Biochemist: What is the starting design, and how does it sit on its target, a PH domain-containing protein from Alphaproteobacteria?

The target sequence is MTTTPAIRPATIPPYERSARTDLRHWMMFAVGVAFLSAGLTVDPAANCSSDGECAPWLVPVAKWVGFFVTLMGAGQILTNTRRGSRIDPETGELTWWQNRTARSSRQEGRIHPTRISRIRIKRNGDGDDHISLFDLEGNRQFWFDAEVIPWPQDRWIAQFAAAWPHIVVEEA

The starting minibinder is KERIRERIEEIIERIKRRIQQEIEEIEEELEQVTTEEELERFIQFVGIRIQQLIQIIIIIIFE

A model of the two together, with the target as the first chain:
Amino acid sequence: MTTTPAIRPATIPPYERSARTDLRHWMMFAVGVAFLSAGLTVDPAANCSSDGECAPWLVPVAKWVGFFVTLMGAGQILTNTRRGSRIDPETGELTWWQNRTARSSRQEGRIHPTRISRIRIKRNGDGDDHISLFDLEGNRQFWFDAEVIPWPQDRWIAQFAAAWPHIVVEEA
Amino acid sequence: KERIRERIEEIIERIKRRIQQEIEEIEEELEQVTTEEELERFIQFVGIRIQQLIQIIIIIIFE
């Protein structure tokens, strides 16, 4: 156990969000059901625009896409998957998870902040930036992204970099 | 009618750009894969990125 930069975990708030409280998962489920319903009820031979352009192949595409999107949304909502991050108070390690359920999750990671070399921010312009962690060897840490840290992410990143000044924050 | 078409074209262009960005992220991560364990994790990573992409596309459409 180290007491150097890891002794400031209280400045980094823990964060967790569930699928049932996330409107995005509900919207995905609803859209999936809509596409699946259209694929099940629309005759492919009759799928034509008013201009006479026909796309009968879109009906089976909508059915399969709708089916998978519905399953993905339903699975997330029914299992109430959780995502988040925290500093482990016993080890000082930053831990994060993407699909934690009551049983377990394999989509998690951890790294001690002293082994983080840089945080990369790729700005998208739509507010869902890609945020990555890199270790001392230059390897990206799996499962870490903007979804496991609280909004606004810039504030979290600034707090994290202030606690561990060796970490380089770069914008790509 | 003309305004609607401009809106649709704008939405399509935003979606295309977003998909291209996600493909670039996936390709970058693929270059890091060297073992079968890393390949399994990469496949799961792609699954999460696709789910997030679907959610963003829905938001862009209904914005």
């Amino acid at each position: 156990m180290t007491t150097t930069p890891a002794i400031r975990p209280a400045t980094i708030p823990p964060y967790e969000r569930s699928a049932r409280t996330d409107l995005r998962h509900w919207m995905m489920f609803a859209v999936g059901v809509a596409f699946l319903s259209a694929g099940l009820t629309v005759d492919p031979a009759a799928n034509c625009s008013s201009d006479g352009e026909c796309a009968p192949w879109l009906v089976p595409v909508a059915k399969w896409v709708g089916f998978f999107v519905t399953l993905m949304g339903a699975g997330q909502i029914l299992t109430n998957t959780r995502r988040g991050s925290r500093i482990d108070p016993e080890t000082g390690e930053l831990t994060w998870w993407q699909n934690r359920t009551a049983r377990s999750s394999r989509q998690e990671g951890r790294i001690h902040p002293t082994r983080i070399s840089r945080i990369r921010i790729k700005r998208n312009g739509d507010g869902d930036d890609h945020i990555s962690l890199f270790d001392l060897e230059g390897n990206r840490q799996f499962w870490f992204d903007a979804e496991v840290i609280p909004w606004p992410q810039d504030r979290w990143i600034a707090q994290f970099a202030a606690a561990w000044p060796h970490i380089v924050v770069e914008e790509a | 009618k003309e305004r609607i078409r401009e809106r649709i074209e704008e939405i399509i262009e935003r979606i295309k750009r977003r998909i291209q960005q996600e493909i670039e992220e996936i390709e970058e991560e693929l270059e890091q894969v060297t073992t079968e364990e890393e390949l399994e994790r990469f496949i799961q990573f792609v699954g999460i990125r696709i789910q997030q992409l679907i959610q963003i596309i829905i938001i862009i459409i209904f914005e």

Structural biologist: All structures and outcomes here are computed predictions, untested by experiment. The binder has two helices. Helix 1 forms salt bridges with target residues including Lys122, Asp128 and Arg140. Helix 2 runs from target Trp143 to a hydrophobic patch around target Met27, Met28 and Val31.

Biochemist: Taking that as the baseline, what do the binder mutations p.Glu38Met and p.Ile58Trp do together?

Structural biologist: The modelled interaction gets weaker. In helix 2, Glu38 has no stable partner, while Ile58 rests on the target's hydrophobic patch. The mutant cannot be placed reliably. Tryptophan may be too bulky, but either mutation could be responsible.

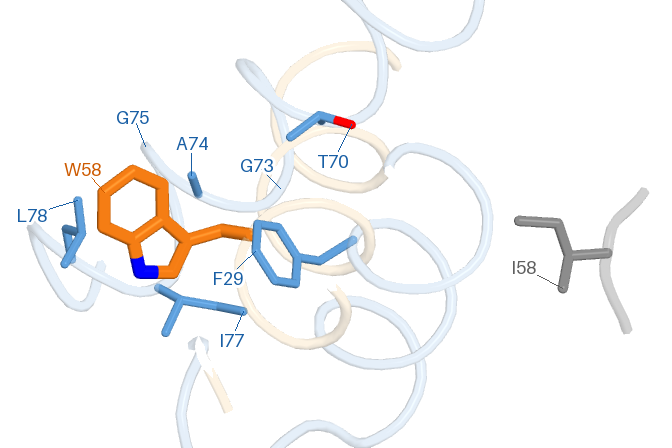
The p.Ile58Trp mutation is overlaid on the earlier pose, with the old side chain gray, the new one orange and target residues, including Phe29 and Ile77, blue. Dashes in these pictures mark polar contacts in a single prediction; the text counts only contacts that most of the models share.

Biochemist: What about p.Glu25Tyr in helix 1?

Structural biologist: It is predicted to be beneficial and becomes the baseline. Glutamate's salt bridges to target Lys122 and Arg140 go, while contact with target His130 stays. An aromatic ring may fit this surface better.

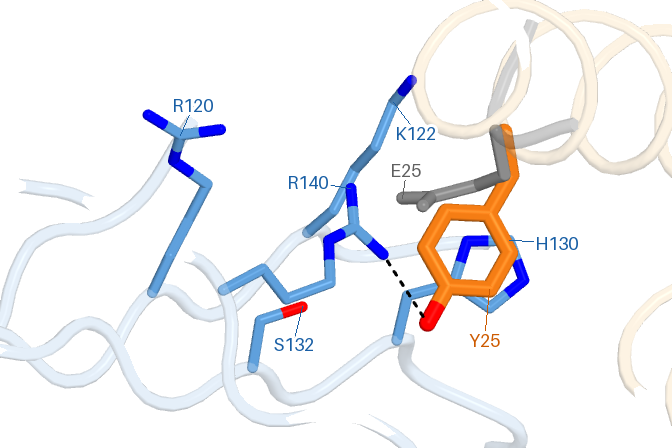
The p.Glu25Tyr mutation is shown with target Lys122, His130 and Arg140.

Biochemist: And p.Gln21Leu, one turn away?

Structural biologist: The prediction is neutral, so the baseline stands. Leucine still touches target Asn124 but loses glutamine's hydrogen bond to its backbone, suggesting that bond is dispensable.

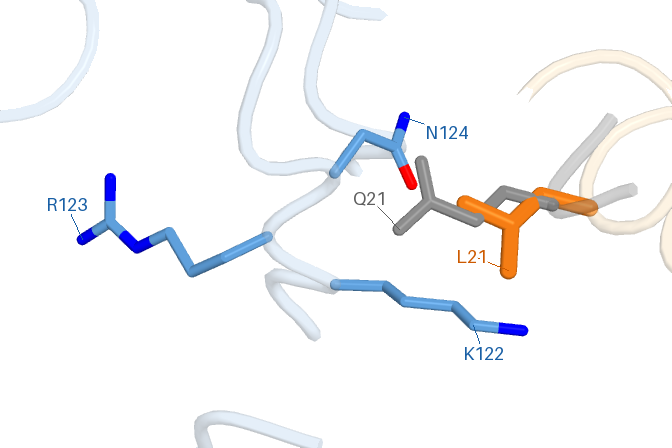
Target Lys122, Arg123 and Asn124 appear beside p.Gln21Leu.

Biochemist: How does p.Ile48Leu fare in helix 2?

Structural biologist: It is predicted to be tolerated, but is not kept. Both isomers lie against target Gln98 and Trp143, so either shape seems adequate.

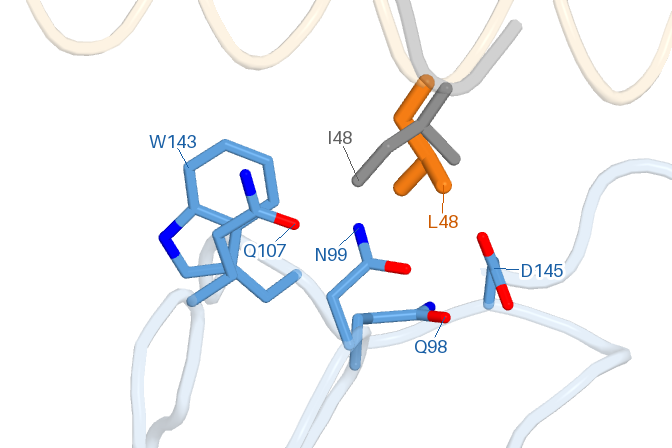
The p.Ile48Leu mutation is shown with target Gln98 and Trp143.

Biochemist: What happens with p.Tyr25Ser?

Structural biologist: The modelled interaction weakens, and Tyr25 stays. The ring that meets target His130 is gone, and the mutant's placement is uncertain. Serine is probably too small to fill that space.

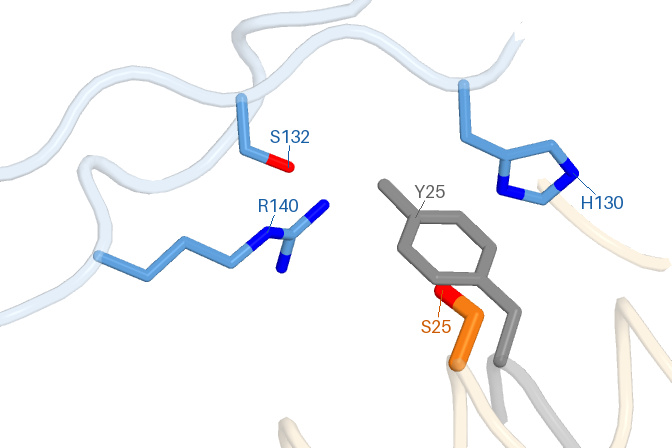
Target His130, Ser132 and Arg140 appear around p.Tyr25Ser.

Biochemist: And p.Phe62His, at the end of helix 2?

Structural biologist: It is predicted to be deleterious and is dropped. Phenylalanine contacts target Val31, whereas histidine only grazes target Met27. A more polar ring may suit this greasy patch less well.

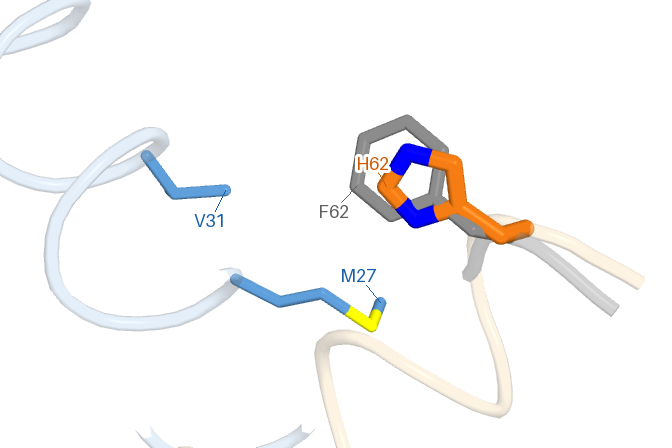
The p.Phe62His mutation is shown with target Met27 and Val31.

Biochemist: What does reversing a helix 1 charge with p.Glu29Arg do?

Structural biologist: The modelled interaction hardly changes, so Glu29 stays. Its salt bridge with target Arg140 gives way to neighbouring positive charges. However, the new arginine leans on Arg140 and hydrogen-bonds to the backbone of target Phe144, which may offset the repulsion.

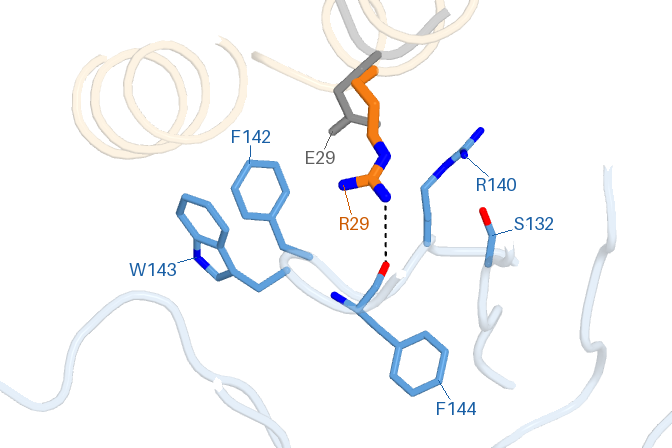
Target Arg140, Phe142 and Phe144 appear around p.Glu29Arg.

Biochemist: What about p.Gln21Phe with p.Gln55Phe?

Structural biologist: The pair is predicted to be advantageous, and both enter the baseline. In helix 1, Phe21 trades a hydrogen bond to the backbone of target Asn124 for packing across target Lys122, Arg123, Asn124 and His130. In helix 2, Phe55 gives up a hydrogen bond to target His25 and covers target Arg24, His25 and Met28. Broader packing plausibly helps, though neither mutation can be credited alone.

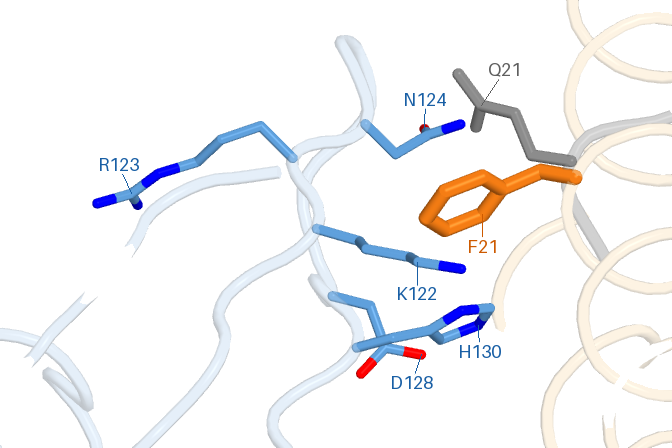
The p.Gln21Phe mutation is shown with target Lys122, Arg123, Asn124 and His130.

Biochemist: And a larger ring, with p.Phe21Trp?

Structural biologist: That is predicted to be damaging, so Phe21 remains. Tryptophan keeps the other neighbours but loses target Arg123, and binder Glu28 loses its salt bridge to target Arg120. The extra bulk may shift helix 1.

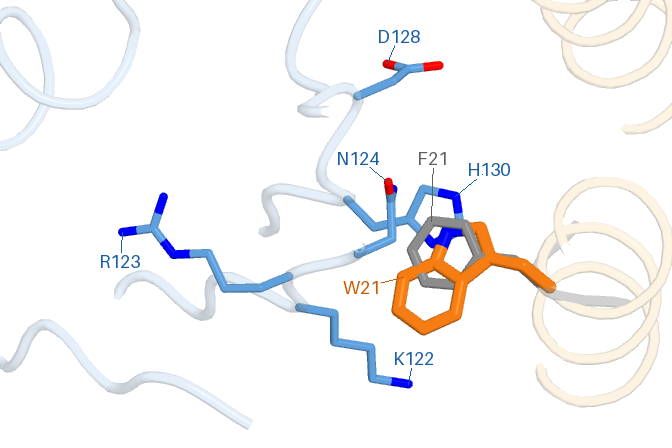
Target Lys122, Arg123, Asn124 and His130 appear around p.Phe21Trp.

Biochemist: How does p.Ile58Tyr fare?

Structural biologist: The modelled interaction gets weaker, and Ile58 is retained. Tyrosine still reaches target Met27 and Val31 but loses target Met28, while binder Phe62 leaves target Val31. This spot seems to prefer a compact aliphatic side chain.

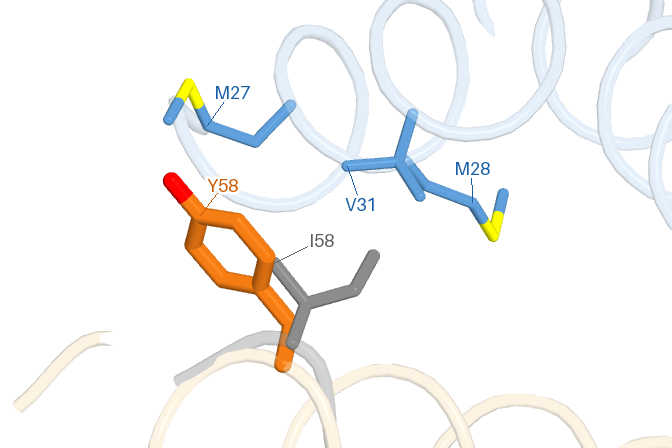
The p.Ile58Tyr mutation is shown with target Met27, Met28 and Val31.

Biochemist: What about p.Phe45Trp in helix 2?

Structural biologist: The modelled interaction gets much stronger, giving a new baseline. Phenylalanine sits against target Phe142 and Trp143. Tryptophan meets target Gln107 and Trp143 and hydrogen-bonds to target Asp145, which phenylalanine's ring cannot do. Binder Tyr25 and Glu29 also gain hydrogen bonds to the target backbone, at Ile131 and Trp143 respectively, so the indole may help seat both helices.

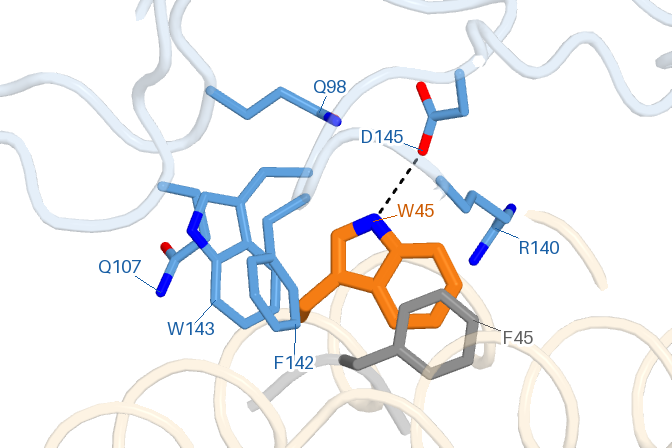
Target Gln107, Phe142, Trp143 and Asp145 appear around p.Phe45Trp.

Biochemist: And p.Gln32Asp with p.Gln44Glu?

Structural biologist: This mutant is predicted to be strongly deleterious and is discarded. In helix 1, Gln32 contacts target Arg140 and Phe142 and hydrogen-bonds to the Arg140 backbone, while the shorter aspartate scarcely reaches Arg140. In helix 2, Glu44 swaps hydrogen bonds to target Arg106 and Gln107 for a salt bridge to Arg106 and contact with target Trp143. Either exchange could be costly.

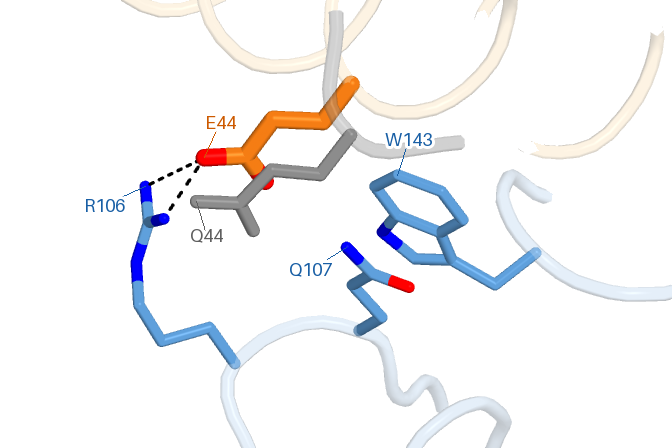
The p.Gln44Glu mutation is shown with target Arg106, Gln107 and Trp143.

Biochemist: What if p.Gln32Asp comes with p.Ile48Leu?

Structural biologist: The modelled interaction weakens, so neither is kept. Asp32 has no lasting contact, and Leu48 keeps target Gln98 while exchanging target Asn99 for Trp143. Since p.Ile48Leu alone is neutral on an earlier baseline, suspicion falls on losing Gln32.

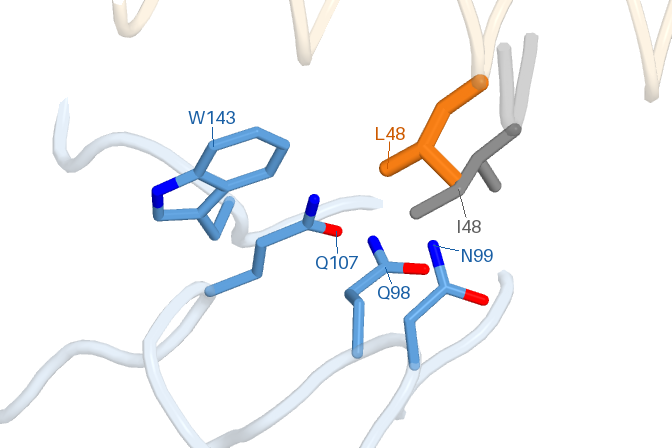
Target Gln98, Asn99 and Trp143 appear around p.Ile48Leu.

Biochemist: And p.Gln32Asp with p.Ile56Asp?

Structural biologist: They are predicted to be severely damaging, and the baseline stands. Asp32 again loses glutamine's contacts. In helix 2, Ile56 rests against target Asp126 and Asp128, but aspartate only brushes that loop. Repulsion between acids may add to the cost.

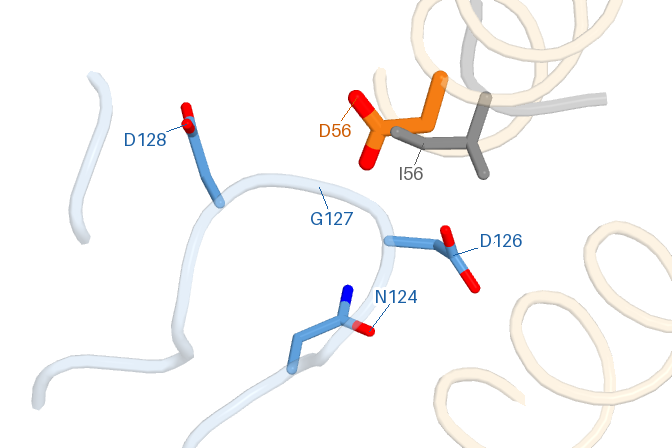
The p.Ile56Asp mutation is shown with target Asp126 and Asp128.

Biochemist: What does p.Gly47Phe do in helix 2?

Structural biologist: It is predicted to be neutral and is not adopted. Glycine just skims target Met72, and phenylalanine finds no consistent partner, so its bulk apparently adds nothing.

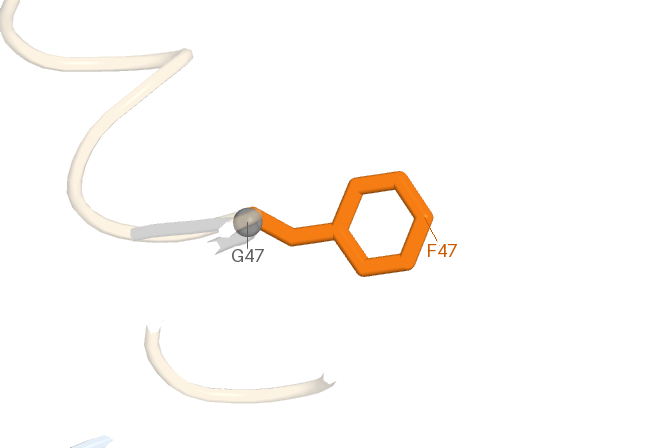
The p.Gly47Phe mutation is shown with no target residue close enough to draw.

Biochemist: How about p.Phe21Glu with p.Ile54Asn?

Structural biologist: The modelled interaction gets far weaker, and both are dropped. The mutant has no reliable pose. It removes the ring lying across target Lys122 and His130, and the helix 2 isoleucine touching target Met28 and Met72. Lost nonpolar packing is a likely cause, but the two effects cannot be separated.

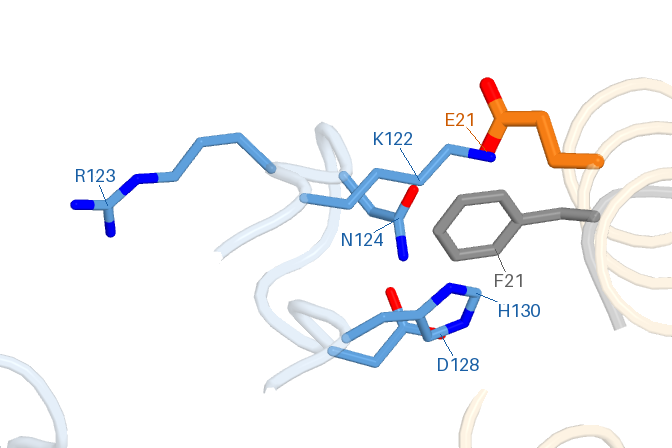
Target Lys122, Asn124 and His130 appear around p.Phe21Glu.

Biochemist: And p.Glu29Met with p.Gln44Glu?

Structural biologist: The pair is predicted to be tolerated, leaving the baseline unchanged. Met29 loses the salt bridge to target Arg140 and the backbone hydrogen bond to target Trp143, yet lies against both. Glu44 pairs with target Arg106 and keeps a hydrogen bond to target Gln107. This again hints that p.Gln32Asp drives the earlier losses.

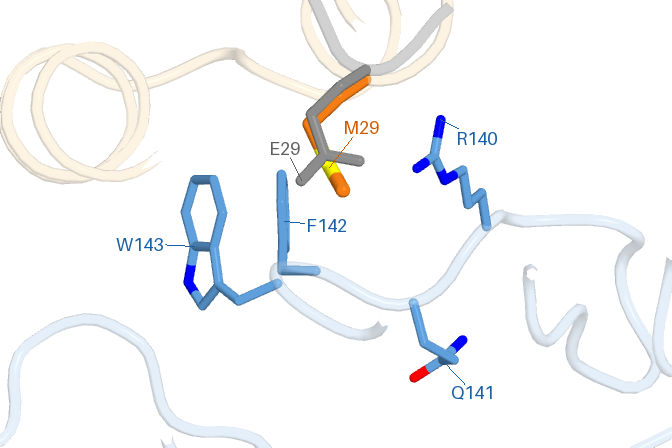
The p.Glu29Met mutation is shown with target Arg140, Phe142 and Trp143.

Biochemist: What about p.Glu37Asp in helix 2?

Structural biologist: The prediction is neutral, and it is not kept. Glutamate has no regular partner, while aspartate forms a salt bridge with target Arg106. The contacts do not explain why this brings no gain.

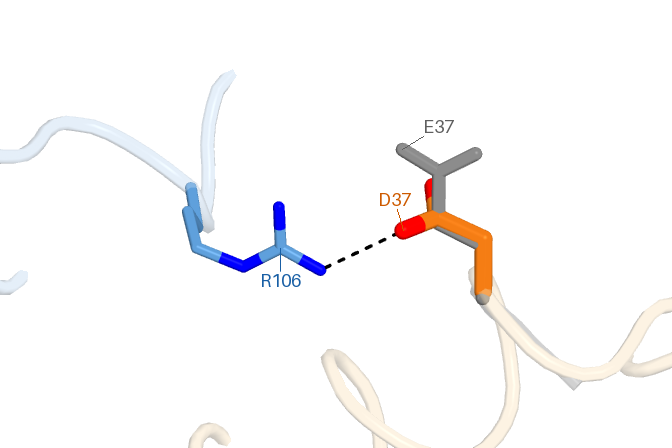
Target Arg106 appears beside p.Glu37Asp.

Biochemist: Which design comes out best overall?

Structural biologist: The one carrying p.Gln21Phe, p.Glu25Tyr, p.Phe45Trp and p.Gln55Phe. Its modelled interaction is much stronger than the starting design's, and its interface is predicted with confidence.

Its sequence is KERIRERIEEIIERIKRRIQFEIEYIEEELEQVTTEEELERFIQWVGIRIQQLIFIIIIIIFE

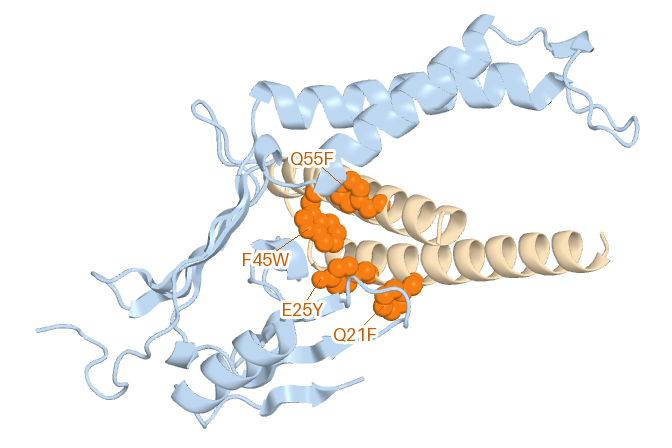
The whole final complex shows the target in pale blue and the binder in pale orange, with side chains that differ from the start as orange spheres.

Biochemist: So what does this target want from a binder?

Structural biologist: The predictions favor aromatic packing supported by hydrogen bonds. The clearest case is binder Trp45, which meets target Trp143 and bonds to target Asp145. They also favor binder Tyr25 and Phe21 around target His130, with Phe55, introduced alongside Phe21, over target Arg24 and His25. Binder Gln32 seems worth keeping for its reach to the target backbone, as do the nonpolar side chains at binder positions 54, 56, 58 and 62.

Binder positions 29, 37, 44, 47 and 48 can tolerate the substitutions tried, and an added salt bridge is no guarantee of predicted gain. The predictions argue against serine at 25, tryptophan at 21, large rings at 58 and histidine at 62. Less certainly, because these mutations come in pairs, they disfavor acids at 21, 32 and 56 and asparagine at 54.